# Nanobody replacements against a Christensenella hongkongensis PPC domain-containing protein

Target sequence: MKYRVFGETIALRLEKGDKIMECIKDICTRVTAVKAGTISGLGACRTATLGVYNLPGKEYIPHDYEGNLELASLTGNVSQMNGEVYLHIHAVFGDEKGNVYAGHLNEAEISATGEIFITVLDGVIDRKYSDEIGLNLMQF

Starting nanobody, numbered sequentially along the chain: QVQLVESGGGLVQAGGSLRLSCAASGFTVSDPAMYWYRQAPGKEREWVAAIYVLEDDTEYADSVKGRFTISRDNAKNTVYLQMNSLKPEDTAVYYCYVIWGRFYWGQGTQVTVSA

Predicted complex (target, then binder):
């Protein structure tokens, strides 16, 4: 991957074989230590793993996809939990037949290019586990 | 606590040279990318130069390419901007900038280039 900084915004170009979550985490940890920000992007992927949260069961139900996947929308944020970078990203994919797959992004592999922007917020956003919901909630 | 302190500005004649320094504390200058920006009177702040990590790459605004050089001295935890062949249009307040957890600006140092 390659990146450039434009004021408070980081522009990422992911390359074939790059893993989206791995690359974003790398930028937010080793390169910038960012712990509050917004994330958006698009691109093309060969594989993707998406989850949908099951509230009664307090778990994500994962689904794996493979093929010619258009990353139509990537939206999320970066925060921290217990001093560690925490990514929360959802994605929408389309395939050649016009099917749509959406959910919580666990990981995806770039097939051609990925174009991702991270806008750094001036602050820190913490997270705390909620026993009621079973999710790590932003703490204000 | 992250701090950036610029120094080395001043008055110089066109064609002259200056070296700006950005002394950093609260992080190691070799860990993140480091940046120089400038702001001329009545203008928006503009990017001037960057020194990146991972590929140890440097990048410059078109208006300063071939005249300015960004570098860092890890032992002194300091980033430099060597400015050569200065022009009156280089007159500005120069700022050091970093993203490290949050974004941080230095206080700035004035560079004035007389005709």
């Amino acid at each position: 991957m390659k990146y450039r900084v434009f004021g408070e915004t980081i522009a990422l170009r992911l390359e074939k074989g790059d893993k989206i979550m791995e690359c974003i985490k790398d930028i937010c940890t080793r390169v910038t230590a960012v712990k509050a920000g917004t994330i958006s992007g698009l691109g093309a992927c060969r594989t993707a793993t998406l989850g949908v949260y099951n509230l009664p069961g307090k778990e994500y139900i994962p689904h794996d996809y493979e093929g010619n996947l258009e990353l139509a929308s990537l939206t999320g944020n970066v925060s921290q939990m217990n001093g560690e970078v925490y990514l929360h990203i959802h994605a929408v994919f389309g395939d050649e037949k016009g099917n749509v797959y959406a959910g919580h992004l666990n990981e995806a592999e770039i097939s051609a290019t990925g174009e991702i922007f991270i806008t750094v917020l001036d602050g820190v956003i913490d997270r705390k586990y909620s026993d009621e919901i079973g999710l790590n909630l932003m703490q204000f | 606590q992250v701090q950036l302190v610029e120094s080395g500005g001043g008055l110089v004649q066109a064609g002259g040279s200056l070296r700006l320094s950005c002394a950093a504390s609260g992080f190691t200058v070799s860990d993140p990318a480091m940046y120089w920006y400038r702001q001329a009177p009545g203008k928006e702040r503009e990017w001037v130069a960057a020194i990146y990590v991972l590929e140890d790459d440097t990048e410059y605004a078109d208006s300063v390419k071939g005249r300015f050089t960004i570098s860092r001295d890890n032992a002194k935890n300091t980033v430099y901007l060597q400015m050569n062949s200065l022009k009156p249009e280089d007159t500005a307040v120069y700022y050091c900038y970093v993203i490290w957890g949050r974004f941080y600006w230095g206080q700035g140092t004035q560079v004035t280039v007389s005709a």

All structures and outcomes described here were computed, and none was measured in a laboratory.

## CDR3 and the neighbouring loops

The first mutant combined D31G, E55D and W100Y, and its predicted affinity decreased relative to the starting nanobody. Binder D31 had grazed target R30 and V31, E55 had formed a salt bridge with target K2, and W100 had rested on target T32 and A33. All three side chains shrank, but without a reliable modelled complex the loss could not be assigned to any one.

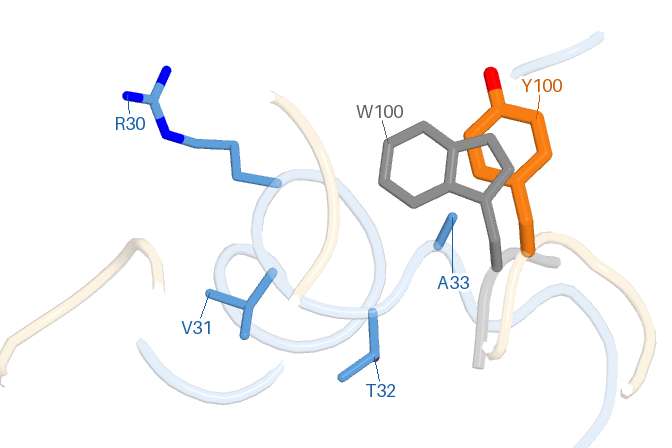
W100Y near target R30, V31, T32 and A33, with the old side chain gray, the new one orange and target residues blue. The close-ups each come from a single predicted structure, whose polar contacts are dashed; the discussion ignores those that don't recur across predictions.

Y97F with I99V sharply decreased predicted affinity. Binder Y97 had hydrogen-bonded to the backbone of target G7, while I99 had nestled among target V5, I10, T32 and V120. The mutant could not be placed with confidence, perhaps because it lacked the hydroxyl or filled this largely nonpolar patch less well.

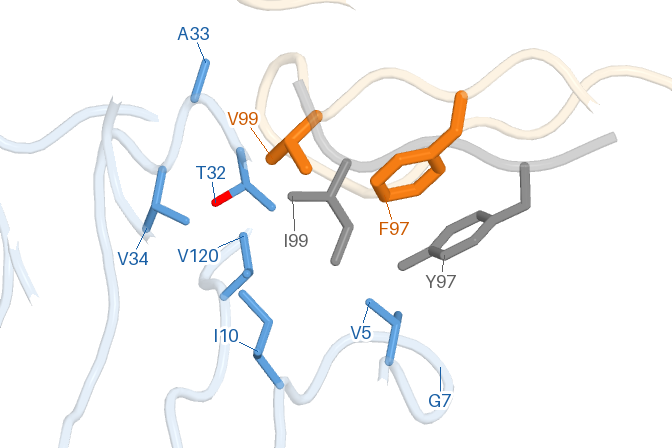
I99V and Y97F among target V5, G7, I10, T32 and V120.

Y35V and G101T together brought a large increase in predicted affinity, making this mutant the current lead. The smaller V35 still touched target V5, and T101 kept the backbone hydrogen bond to target T32 but not that to A33. Binder Y52 gained contact with target V5 and a hydrogen bond to its backbone, possibly through room freed at position 35. The gain came despite binder E55 approaching the like-charged target E15, and neither replacement could be credited alone.

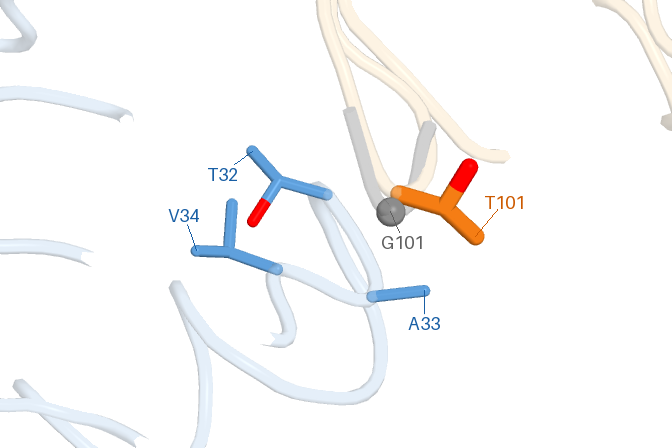
G101T beside target T32, A33 and V34.

With R102H, predicted affinity decreased steeply. Binder R102 had lain against target D122 and G123, forming a salt bridge with D122. Histidine is shorter and mostly uncharged, so loss of that pairing may explain why no dependable complex emerged.

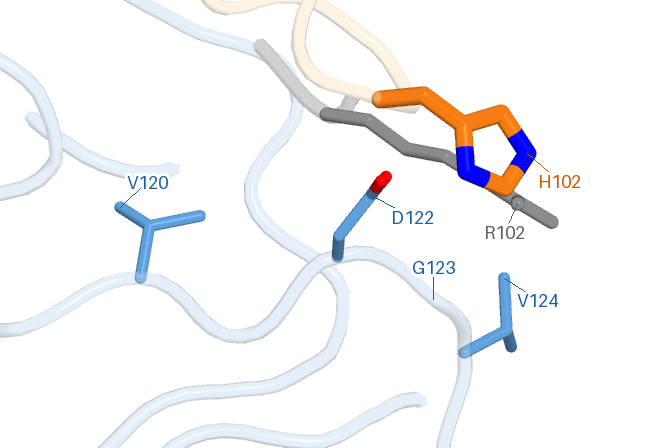
R102H near target V120, D122, G123 and V124.

Pairing D31E with T101I also caused a large decrease in predicted affinity, and left the binding mode uncertain. Binder D31 had only brushed the target, and T101 had bonded to target T32 through backbone atoms that isoleucine shares. These contacts did not explain the result.

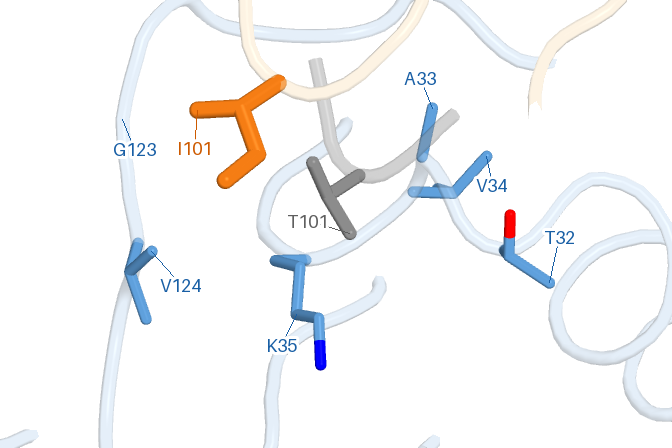
T101I beside target T32, A33, V34 and K35.

## The face against target Y3 and V5, and its flanks

Predicted affinity increased with V35L, E55K and F103L, and all three entered the current lead. Binder L35 retained contact with target V5, while L103 stayed against target E8 and V120 but no longer reached D122. K55 lightly touched target E15, plausibly relieving the repulsion felt by glutamate, although this replacement was not tested alone. Binder T101 lost its backbone bond to target T32.

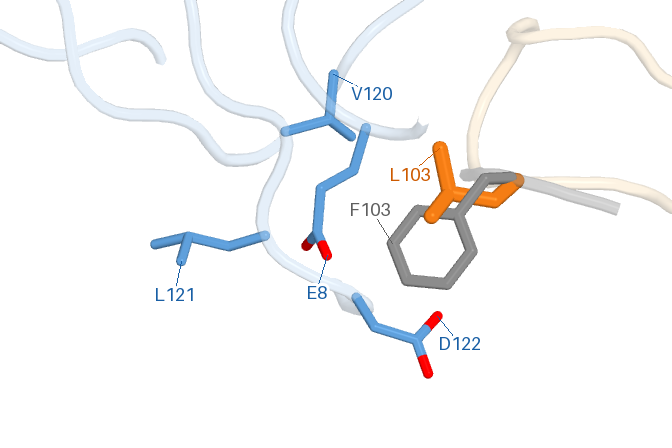
F103L beside target E8, V120, L121 and D122.

The mutant carrying V53L and R102Q showed a marked decrease in predicted affinity. Binder V53 had sat against target Y3 and V31, and R102 had paired with target D122. No trustworthy arrangement was found. Losing the positive charge would fit the R102H result, though the larger leucine may have contributed.

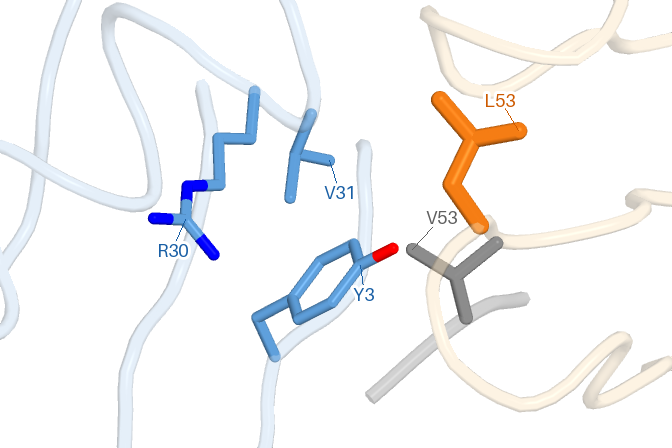
V53L near target Y3, R30 and V31.

D31E, L35Y and W100Y greatly decreased predicted affinity, with no well-defined complex. Binder D31 had been peripheral and L35 had touched target V5. W100 had covered target V31, T32 and A33, with backbone bonds to A33 and V34. A smaller ring might have covered this stretch less well, but the three effects were inseparable.

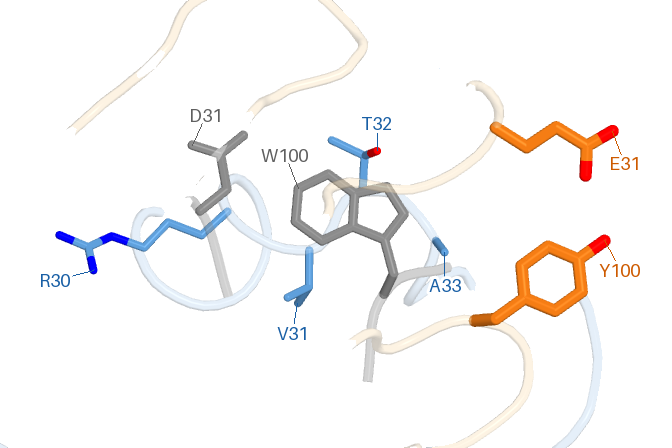
W100Y and D31E near target R30, V31, T32 and A33.

L35Y alone was enough for a large decrease in predicted affinity. Leucine's contact with target V5 gave way to an unresolved binding mode. Tyrosine had occupied this position in the starting nanobody, so its bulk presumably suited the current lead's arrangement poorly without being excluded in every setting.

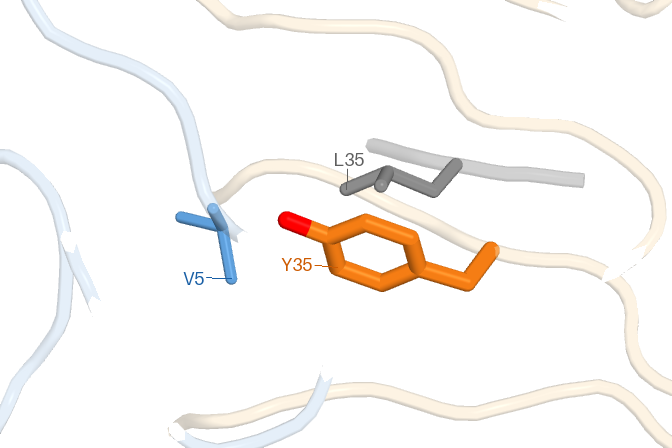
L35Y next to target V5.

After P32H and A33S, predicted affinity decreased substantially. Binder P32 had skimmed target Y3 and V31, while A33 had touched Y3 and hydrogen-bonded to it through the backbone. The mutant was not convincingly docked. Removing proline may have loosened CDR1, or the more polar side chains may have fitted poorly.

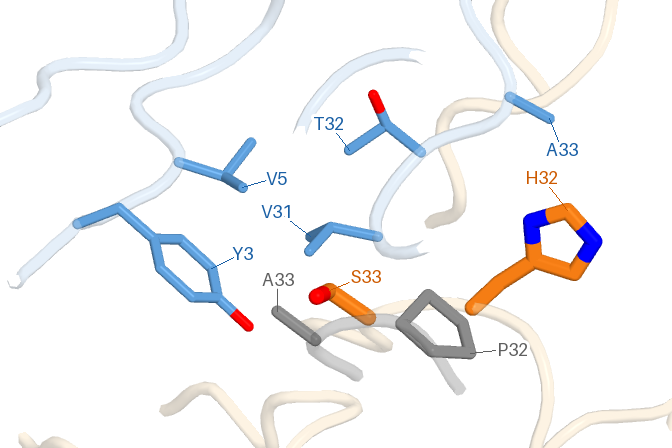
A33S and P32H near target Y3, V5, V31 and T32.

Combining Y52W, Y97Q and L103K produced a steep decrease in predicted affinity and no reliable complex. Binder Y52 had lain along target Y3, R4 and V5, bonding to the V5 backbone, and Y97 had bonded to target G7. L103 had contacted target E8 and V120. Losing either tyrosine, or placing a charge beside V120, could have been responsible.

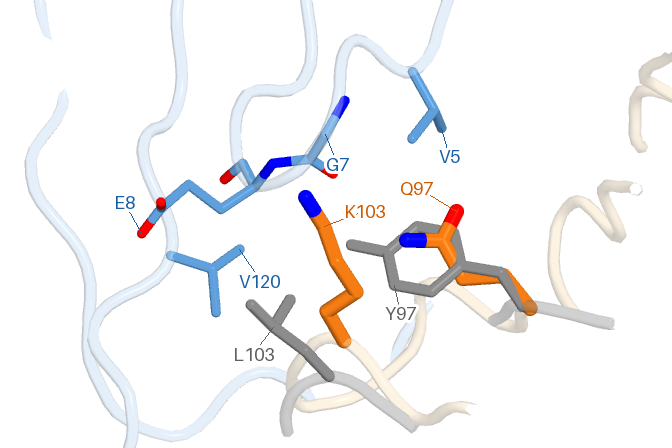
L103K and Y97Q, laid onto the earlier design's pose, near target V5, G7, E8 and V120.

Predicted affinity decreased heavily for Y52F with L54V, and the nanobody's placement became uncertain. Phenylalanine lacked the hydroxyl with which binder Y52 could bond to the backbone of target V5. Valine also shortened a side chain that had reached target M1, Y3 and V31, so either change might have mattered.

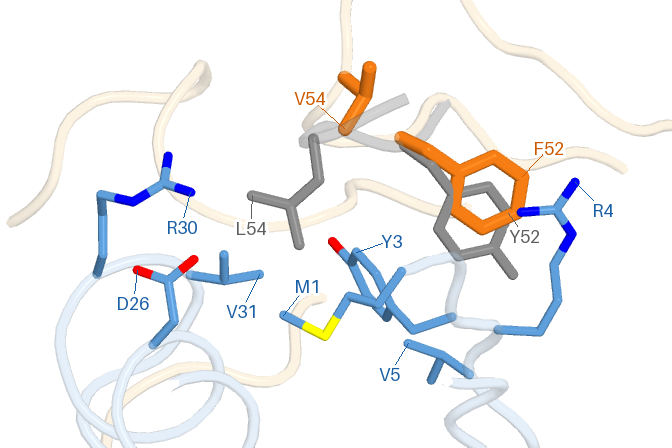
Y52F and L54V, laid onto the earlier design's pose, near target M1, Y3, R4, V5 and V31.

D31F, L35F and L103F likewise led to a large decrease in predicted affinity. Rings replaced the marginal binder D31 and the leucines facing target V5 and V120, and no credible complex resulted. F103 had been accommodated in earlier leads, whereas crowding at position 35 would agree with L35Y, though this remained an inference.

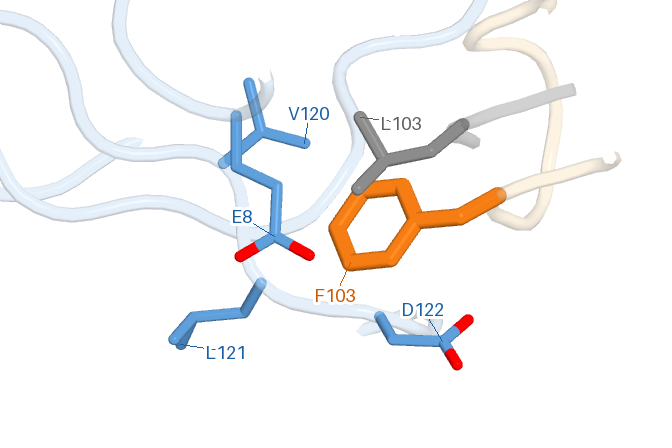
L103F beside target E8, V120, L121 and D122.

## Around target G7, R30 and Y3

The single replacement Y97L strongly decreased predicted affinity. Binder Y97 had rested on target G7 and hydrogen-bonded to its backbone, which glycine leaves accessible. Like the mutants containing F97 or Q97, this one could not be positioned reliably, suggesting that both the ring's reach and its hydroxyl mattered.

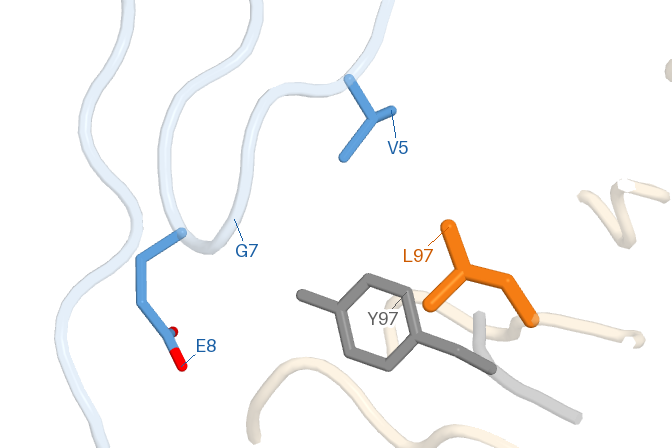
Y97L near target V5, G7 and E8.

With D31L, predicted affinity decreased. The faint contacts of binder D31 with target R30 and V31 disappeared, and binder V53 traded packing against target Y3 for a backbone hydrogen bond to it. Aspartate may have offered a weak attraction to R30 or helped shape CDR1, since even the like-charged glutamate had appeared only in poorer mutants.

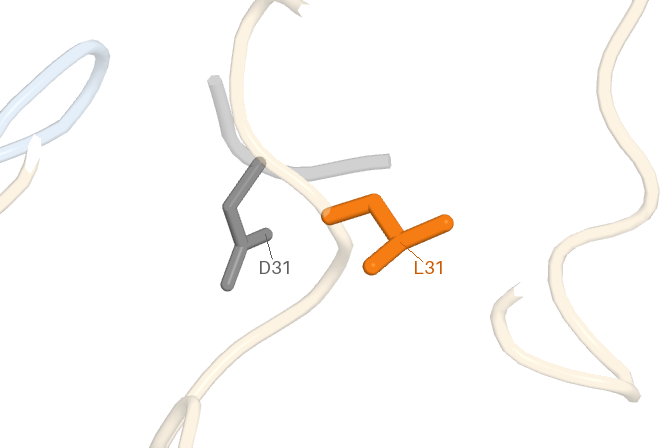
D31L, with the old binder laid onto the new pose and no target residue close enough to be drawn.

V53D increased predicted affinity and was carried into the current lead. Where valine had touched target Y3 and V31, aspartate kept contact with Y3 and added a hydrogen bond to it, probably a better match for tyrosine's polar tip. Binder T101 regained its backbone bond to target T32 and also touched target A33, while binder A33 and L54 stopped packing against target Y3.

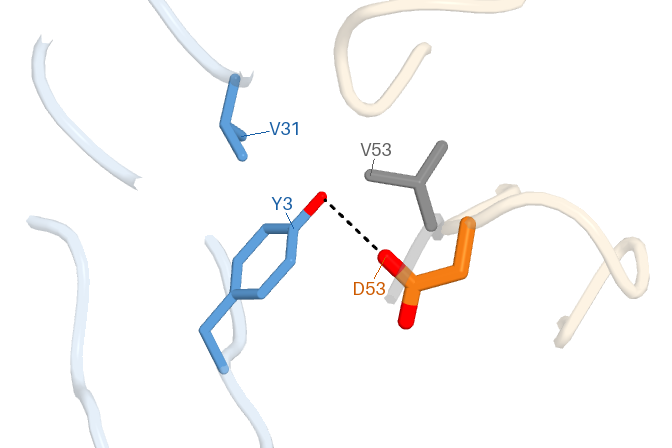
V53D beside target Y3 and V31.

A large decrease in predicted affinity followed L35G with Y52F. Binder L35 had contacted target V5 and Y52 had bonded to its backbone. Removing the leucine side chain and the hydroxyl together may have left V5 unsupported, and the complex was no longer well defined.

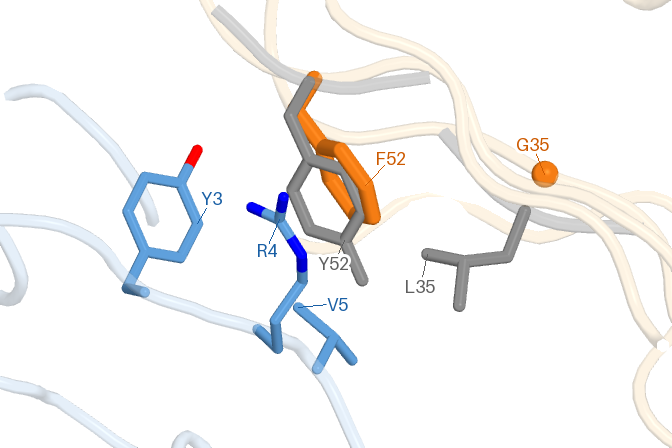
Y52F and L35G, laid onto the earlier design's pose, near target Y3, R4 and V5.

For D31N with Y52F, predicted affinity decreased. Binder N31 still grazed target R30 and V31, and F52 still lay against target Y3 and R4, but the hydrogen bond to the V5 backbone was gone. That bond was a plausible cause, although loss of the charge at position 31 could also have counted.

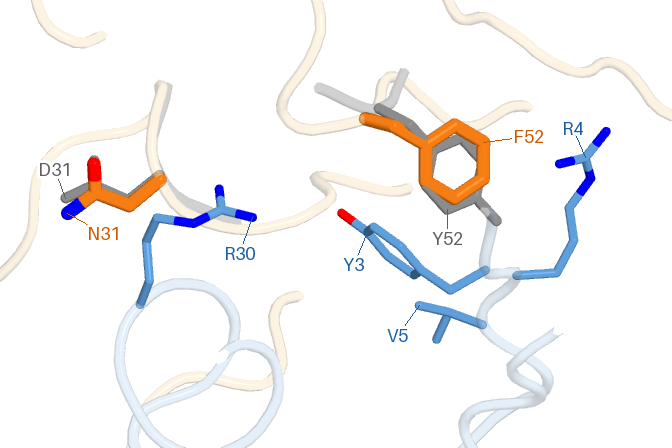
Y52F and D31N near target Y3, R4, V5 and R30.

## The assembled interface

The best design overall was the lead established by V53D, which differed from the start by Y35L, V53D, E55K, G101T and F103L. Its predicted affinity was greatly increased over the starting nanobody, and its interface was modelled with confidence.

Final sequence: QVQLVESGGGLVQAGGSLRLSCAASGFTVSDPAMLWYRQAPGKEREWVAAIYDLKDDTEYADSVKGRFTISRDNAKNTVYLQMNSLKPEDTAVYYCYVIWTRLYWGQGTQVTVSA

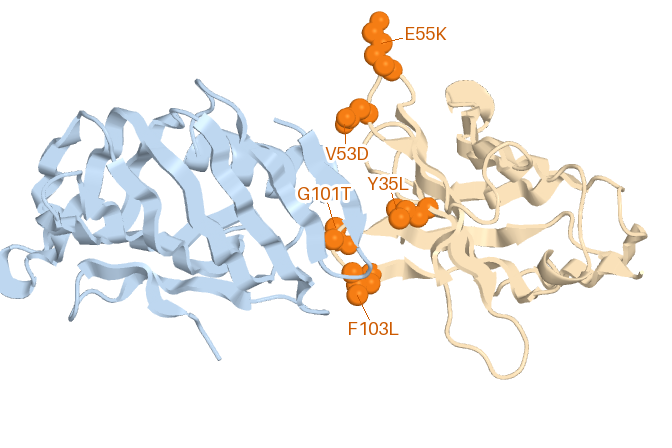
The final complex, with the target pale blue, the binder pale orange and side chains differing from the start as orange spheres.

The predictions favored hydrogen bonds to the target's backbone, from binder Y52 to V5 and from binder Y37 and Y97 to G7. They also favored an aspartate at binder position 53 facing target Y3, and a medium-sized aliphatic side chain at 35 against target V5. Binder D57 and E59 formed salt bridges with target R4, although they, like Y37, were never varied.

In CDR3, the favored arrangement placed I99 against target I10, T32 and V120, W100 across target R30 to A33, the T101 backbone against target T32, and L103 on target E8 and V120. Support for these residues, and for lysine at 55, came from contacts and combined replacements only.

Single replacements argued against tyrosine at binder position 35, leucine at 31 or 97, and histidine at 102. The predictions thus favored keeping D31 and R102, even though neither was among the final design's main contacts. Combined mutants further cautioned against removing the Y52 hydroxyl, shrinking I99 or W100, and altering binder P32 and A33.